Interviewer: The target is the lysozyme inhibitor LprI N-terminal domain-containing protein from Erwiniaceae.

Target sequence: MDPKIVKKEADTDMTQQSVKANLQQEMLDRCEKELDALKTVSPENYRSRMTAFSELMAAANQYATIRNEMDERTTSTVDALYQYRTSRICAGISWILLKALSENGEGHR

Starting antibody Fv: VH: QVQLVQSGAEVKKPGASVKVSCKAFGYTFTDHYMHWVRQAPGQGLEWVGWILPHSDLTRYAQKFQGRVTMTRDTSISTAYMELSRLRSDDTAVYYCARNPVVSPFGTFDYWGQGTMVTVSS VL: DIQMTQSPSSVSASVGDRVTIACQASQSISNRLNWYQQRPGKAPQLLIYKASTLESGVPSRFSGSGSGTDFTLTINSLQPEDFATYYCQQGNYFSTTFGGGTKLEIK

A model of the two together, with the target as the first chain:
Amino acid sequence: MDPKIVKKEADTDMTQQSVKANLQQEMLDRCEKELDALKTVSPENYRSRMTAFSELMAAANQYATIRNEMDERTTSTVDALYQYRTSRICAGISWILLKALSENGEGHR
Amino acid sequence: QVQLVQSGAEVKKPGASVKVSCKAFGYTFTDHYMHWVRQAPGQGLEWVGWILPHSDLTRYAQKFQGRVTMTRDTSISTAYMELSRLRSDDTAVYYCARNPVVSPFGTFDYWGQGTMVTVSS
Amino acid sequence: DIQMTQSPSSVSASVGDRVTIACQASQSISNRLNWYQQRPGKAPQLLIYKASTLESGVPSRFSGSGSGTDFTLTINSLQPEDFATYYCQQGNYFSTTFGGGTKLEIK
């Protein structure tokens, strides 16, 4: 096996994992900022979404502390579950914010 | 002007419980996390947990699980931390600290003045 | 839990000096690193959040840098009021971890 080829494949995998991790962090950062924006734009939606988001993030962060002690098949499934639930909550927050800002921009209030 | 005002110093015997209060002024109490942090004499800062006053959702540091209860009364904008089965190594100043809006989480921009809890036989 | 290691544990310096304090996380925390100043007998006060953003009202002689696992607080041209203990801190929705502190003393 050519050492150069093996090194290139390993470097590619590390780069892809780094890019994926950064994209997840960017989505979470945006989600948090959009949730904060709901505080002024739609306070009741803010309170309910803040609670749901906090519950999910606390559970996901707890899972992260024990993940390395678990079997890969189990962590593969649980990772996917938390990624899905996080994306759903954050998409919902973005949608509510967009809807509220669109209604405010119509000027009938 | 954001301000957090805590209850006065307490002296307790081992095995007792203590309940410290933290009254919030100058912001919407229900919309921000409230954290509790303690500091033993001459030692560093140690996180105890947080409460989200709107929903009563809580998270406690593992070390305190089963001994600490965080509650609030939203009608008077007050958070509480109760620590049970006190030991001498629970002697510390207990602070409440506000986490500003969700982002950035874990940042404590305003702190209470601290409540000294002394546990001695 | 994420362990936070500060160094040095204490430092002696004179008014006008430049001081740096290091903080290392046991795993990457991106830029989610805060710095606090605590004067004797007082509650901690936020200095810097997100590794490098100064809190409102904090003098510009304070600066923070770093990301990932290695972070630095720098104080340029020390003033008498800067002699205090400094803590780094990370926090997520599950837990919060403080460094052991760095006591800055007058020489």

Designer: All structures and changes in binding here are predictions, not measurements.

Interviewer: The first trial is L:F94T, numbering each chain sequentially, with H: for heavy, L: for light and no prefix for the target. This CDR-L3 phenylalanine only grazes N61. What happens?

Designer: Predicted affinity falls. Threonine makes a backbone hydrogen bond with N61 and meets A64, while H:V102 loses contact with E32. That exchange doesn't clearly explain the drop.

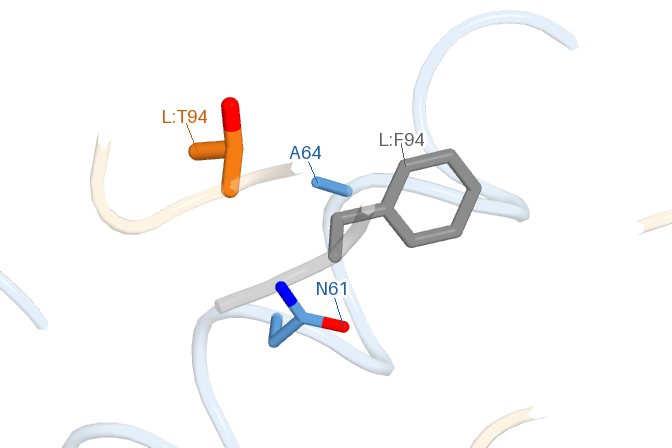
L:F94T beside N61 and A64, with the old side chain gray, the new one orange and target residues blue. The close-ups each come from a single predicted structure, whose polar contacts are dashed; the text counts only contacts that most of the models share.

Interviewer: Next come H:Y33F, H:S55G, L:N92S and L:Y93L. H:Y33 brushes S54, while H:S55 and L:N92 have no steady partner. L:Y93 lies against F53 and M57, hydrogen-bonds to E32 and makes a backbone hydrogen bond with N61.

Designer: Binding becomes far less likely, by the model, which cannot place the antibody reliably. Losing the well-connected L:Y93 is a plausible cause, but the substitutions aren't separated.

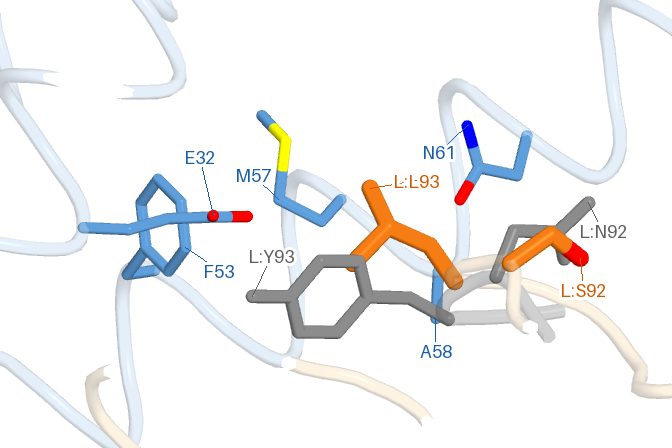
L:Y93L and L:N92S overlaid on the earlier pose, with E32, F53, M57 and N61.

Interviewer: What about L:R32N? This CDR-L1 arginine forms salt bridges with D29 and E32.

Designer: Predicted affinity falls sharply, and no dependable binding geometry emerges. Asparagine is shorter and neutral, so it probably cannot serve that acidic patch.

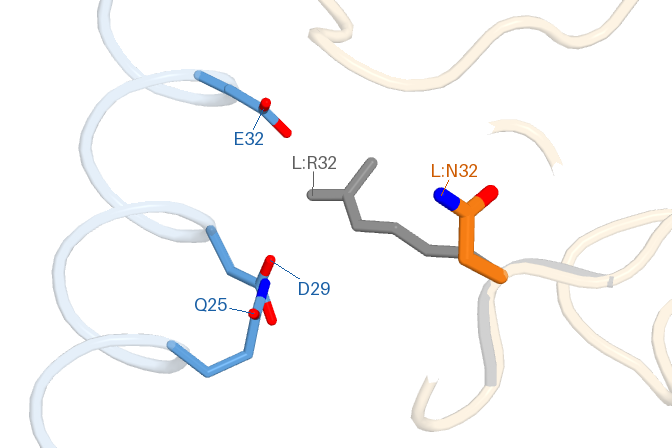
L:R32N overlaid on the earlier pose, near Q25, D29 and E32.

Interviewer: H:V102L lengthens a CDR-H3 side chain nestled against E32, L35 and D36.

Designer: The model finds this much less likely to bind and leaves its placement uncertain. Both residues are hydrophobic, so the site may need valine's compact shape.

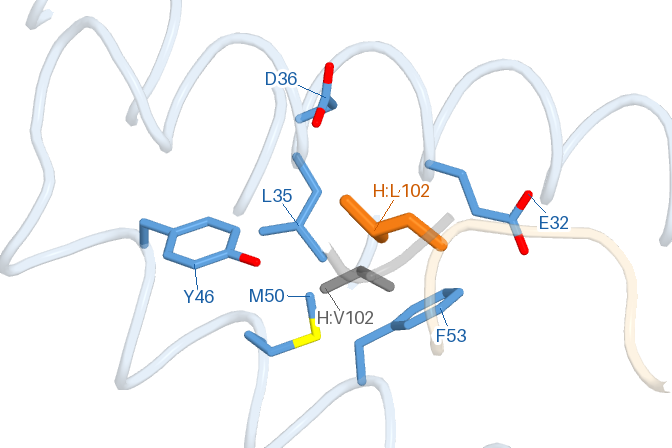
H:V102L among E32, L35, D36, M50 and F53.

Interviewer: And H:T30I with H:N99D? The CDR-H1 threonine skims R47, and the CDR-H3 asparagine has no consistent target contact.

Designer: Predicted affinity rises greatly, making this the running best. H:I30 rests on R47, perhaps using the arginine's hydrocarbon stem, while H:D99 still lacks a steady partner. L:Y93 gains S54 and A58, and H:V102 loses E32 and L35. Either substitution could be responsible.

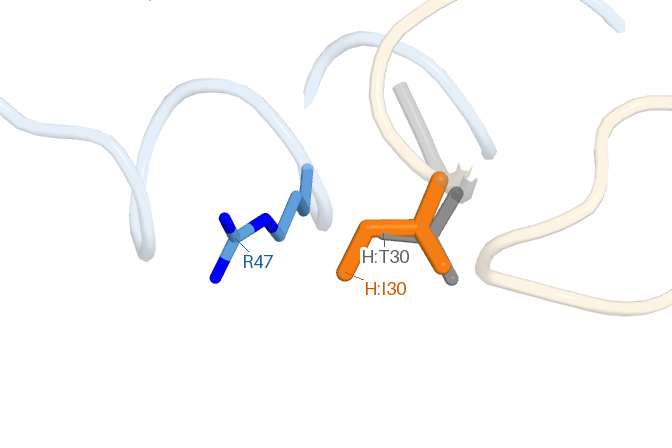
H:T30I beside R47.

Interviewer: On that background come H:Y33H, H:H54Y, H:P104V and L:F94S. Here H:Y33 touches M50 and hydrogen-bonds to S54, H:H54 meets R47, H:P104 grazes E32, and L:F94 covers N61, Q62 and T65.

Designer: The combination is more likely to bind, by the model, and becomes the running best. H:H33 keeps M50 and the S54 bond, H:Y54 stays on R47, H:V104 has no stable contact, and L:S94 meets A58, N61 and Q62. Among other shifts, H:H32 gains a hydrogen bond to K39, and L:R32 loses its D29 salt bridge. The loops may settle better overall, though no single substitution can take credit.

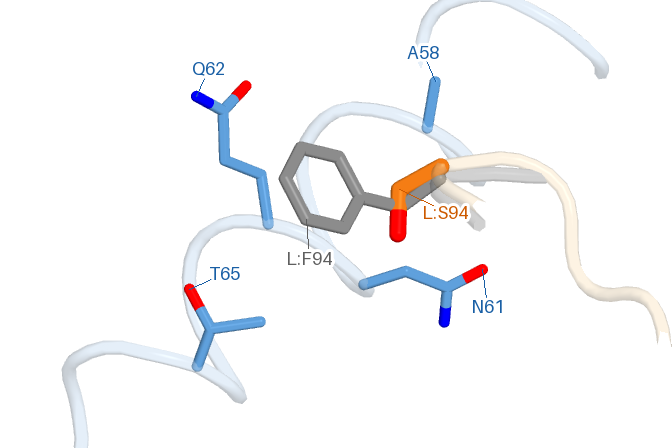
L:F94S with A58, N61, Q62 and T65.

Interviewer: H:V101A trims a CDR-H3 valine that leans on D36.

Designer: Predicted affinity rises, so alanine joins the running best. It hardly reaches D36, and L:S94 loses A58. The contacts don't explain the gain, though less bulk might ease the loop's fit.

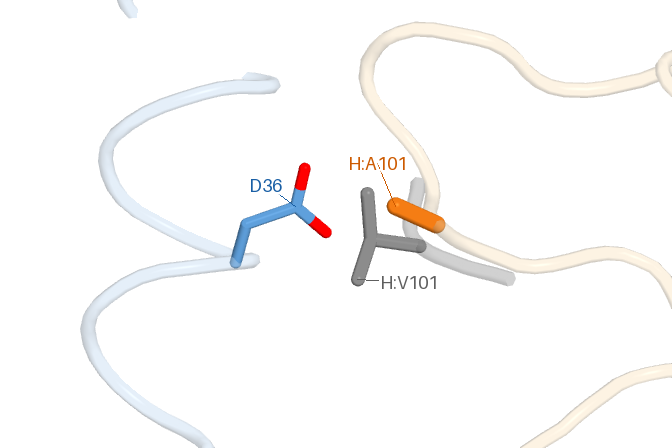
H:V101A beside D36.

Interviewer: What of H:S103H? The serine touches E32 and hydrogen-bonds to D36 through both backbone and side chain.

Designer: Modelled binding is about the same, so serine stays. Histidine preserves those interactions and H:V102 adds packing against D36, suggesting there is room but little to gain.

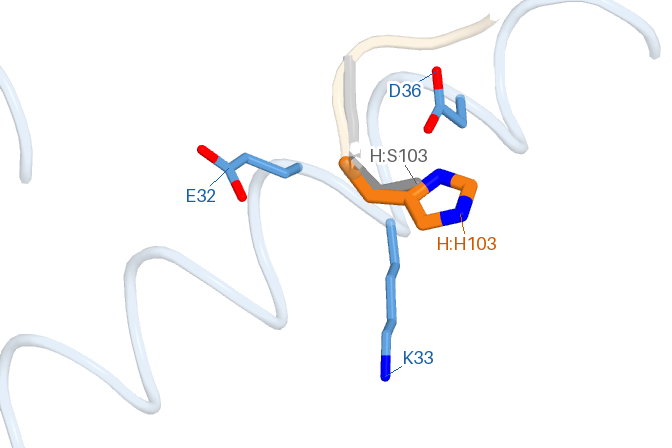
H:S103H with E32, K33 and D36.

Interviewer: Now take H:H33T, H:W50L, H:Y54Q and L:Y93T. H:H33 engages M50 and S54, H:W50 brushes S54 and A58, and H:Y54 meets R47. L:Y93 spans F53, S54, M57 and A58, with its backbone bond to N61.

Designer: Predicted affinity drops steeply, with no trustworthy arrangement of the complex. Removing these rings together probably strips away much of the packing surface.

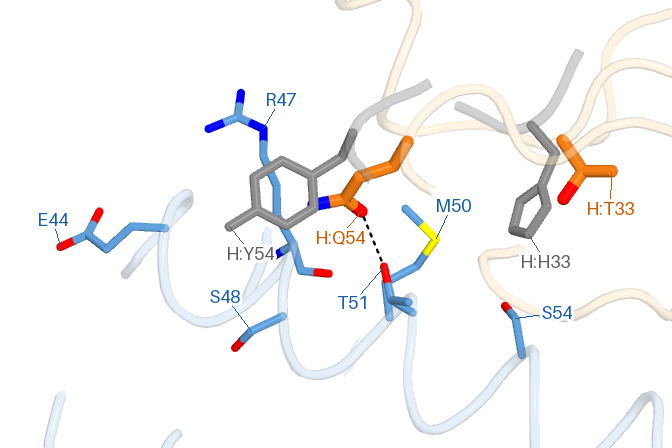
H:Y54Q and H:H33T near R47, M50, T51 and S54.

Interviewer: How about H:H32W with L:N92G? The histidine hydrogen-bonds to K39, and the asparagine sits against N61.

Designer: By the model, binding is less likely. Tryptophan touches K39 without the hydrogen bond, glycine scarcely reaches N61, and H:D31 loses K39. Either site could account for the cost.

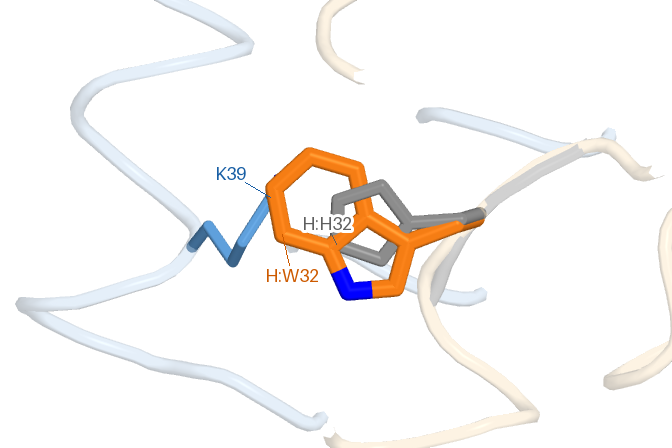
H:H32W beside K39.

Interviewer: H:S103T adds a methyl group to the serine contacting E32 and D36.

Designer: Predicted affinity holds roughly level, and the running best stands. Threonine lies against E32 and K33 without the D36 bonds, and H:V102 trades its backbone bond to D36 for packing. The new packing may offset the lost bonds.

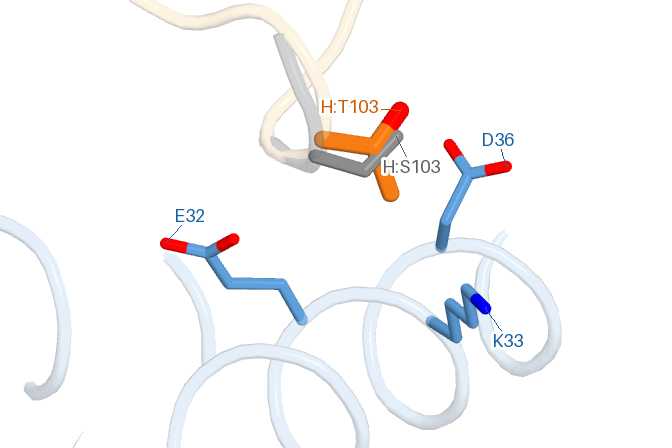
H:S103T with E32, K33 and D36.

Interviewer: And L:N92R, replacing the asparagine next to N61?

Designer: There is a large fall in predicted affinity. Arginine hydrogen-bonds to Q25 instead. H:F105 gains M57, but H:V102 loses E32 and F53, and H:S103 loses its backbone bond to D36. The long side chain may shift the antibody and unseat CDR-H3.

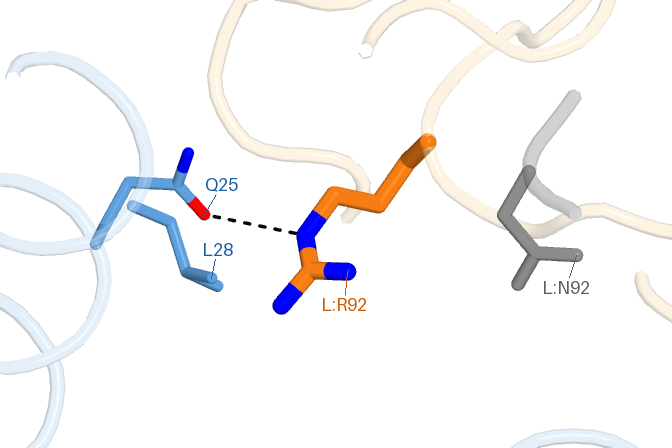
L:N92R near Q25 and L28, with the old binder overlaid on the new pose.

Interviewer: Next is H:L52Y with L:Y93S. The CDR-H2 leucine touches M50 and T51, and the tyrosine lies along the helix from F53 to N61.

Designer: This pair is far less likely to bind, by the model. H:Y52 keeps the leucine's partners, but L:S93 makes no lasting contact and L:N92 loses N61. That points toward the missing L:Y93 ring, without isolating it.

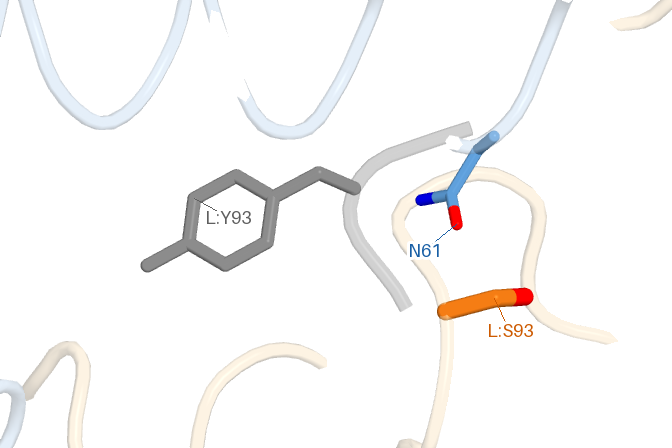
L:Y93S near N61, with the old binder overlaid on the new pose.

Interviewer: Consider H:D31S, H:Y54H, H:A101L and L:Y93N. H:D31 forms a salt bridge with R47, touches K39 and makes a backbone bond with Y46. H:Y54 meets R47, H:A101 grazes D36, and L:Y93 covers the patch around M57.

Designer: Predicted affinity plunges, and the model settles on no convincing complex. Lost charge pairing, lost aromatic packing and added bulk at H:101 could all contribute.

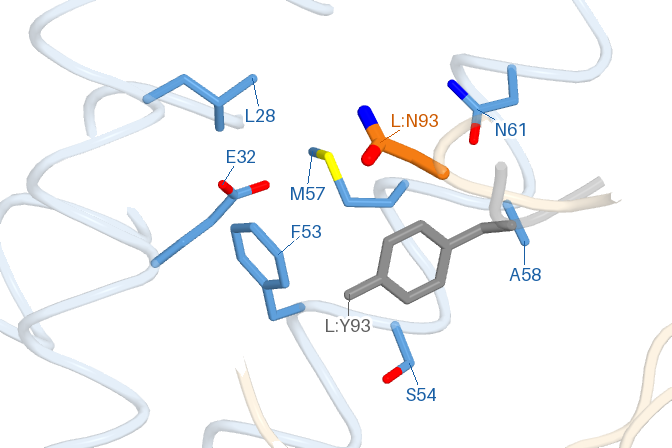
L:Y93N overlaid on the earlier pose, with F53, S54, M57, A58 and N61.

Interviewer: L:S94D puts a charge where serine meets N61 and Q62.

Designer: Expected binding is essentially unchanged, so serine remains. Aspartate keeps the same neighbours, whose neutral amides presumably tolerate its charge.

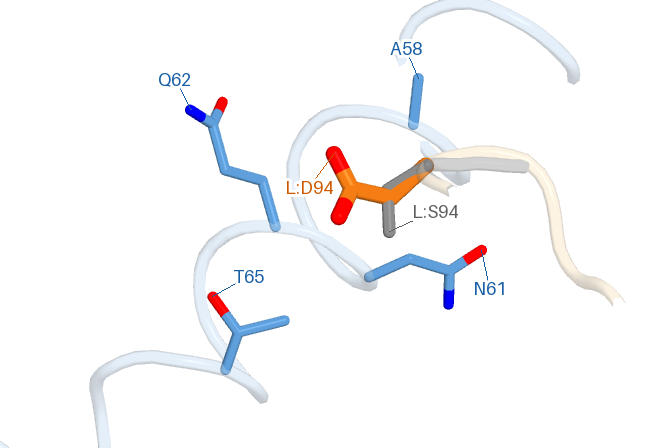
L:S94D with A58, N61, Q62 and T65.

Interviewer: Which design is best overall?

Designer: The one carrying H:T30I, H:Y33H, H:H54Y, H:N99D, H:V101A, H:P104V and L:F94S. Its predicted affinity is far above the start's, and its interface is confidently modelled.

Final sequence: VH: QVQLVQSGAEVKKPGASVKVSCKAFGYTFIDHHMHWVRQAPGQGLEWVGWILPYSDLTRYAQKFQGRVTMTRDTSISTAYMELSRLRSDDTAVYYCARDPAVSVFGTFDYWGQGTMVTVSS VL: DIQMTQSPSSVSASVGDRVTIACQASQSISNRLNWYQQRPGKAPQLLIYKASTLESGVPSRFSGSGSGTDFTLTINSLQPEDFATYYCQQGNYSSTTFGGGTKLEIK

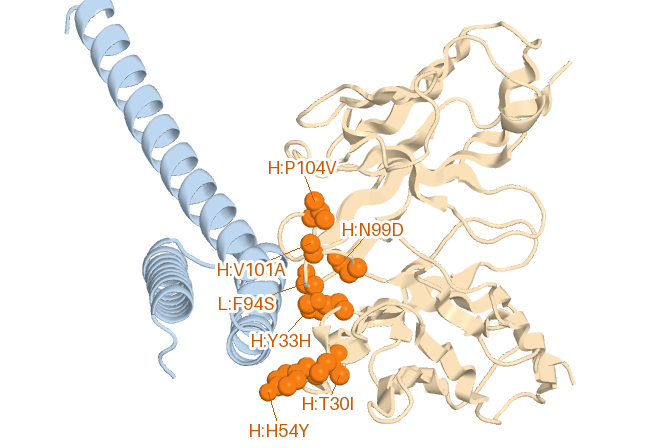
The final complex, with the target pale blue, the binder pale orange and side chains that differ from the start as orange spheres.

Interviewer: So what does this target want from a binder?

Designer: The predictions favor a compact valine at H:102 against L35, M50 and F53, and an aromatic ring at L:93 across F53, M57 and A58, although that tyrosine is never replaced alone. They also favor arginine at L:32, at least in the starting design.

Around R47, the favored design has hydrophobic H:I30, acidic H:D31 and aromatic H:Y54, while H:H32 and H:H33 hydrogen-bond to K39 and S54. The evidence for these comes from combined substitutions. A small residue suits H:101, whereas H:103 accepts serine, histidine or threonine, and L:94 serine or aspartate.

The predictions argue against leucine at H:102, arginine at L:92, threonine at L:94 in the starting design, and combinations that remove the L:Y93 ring.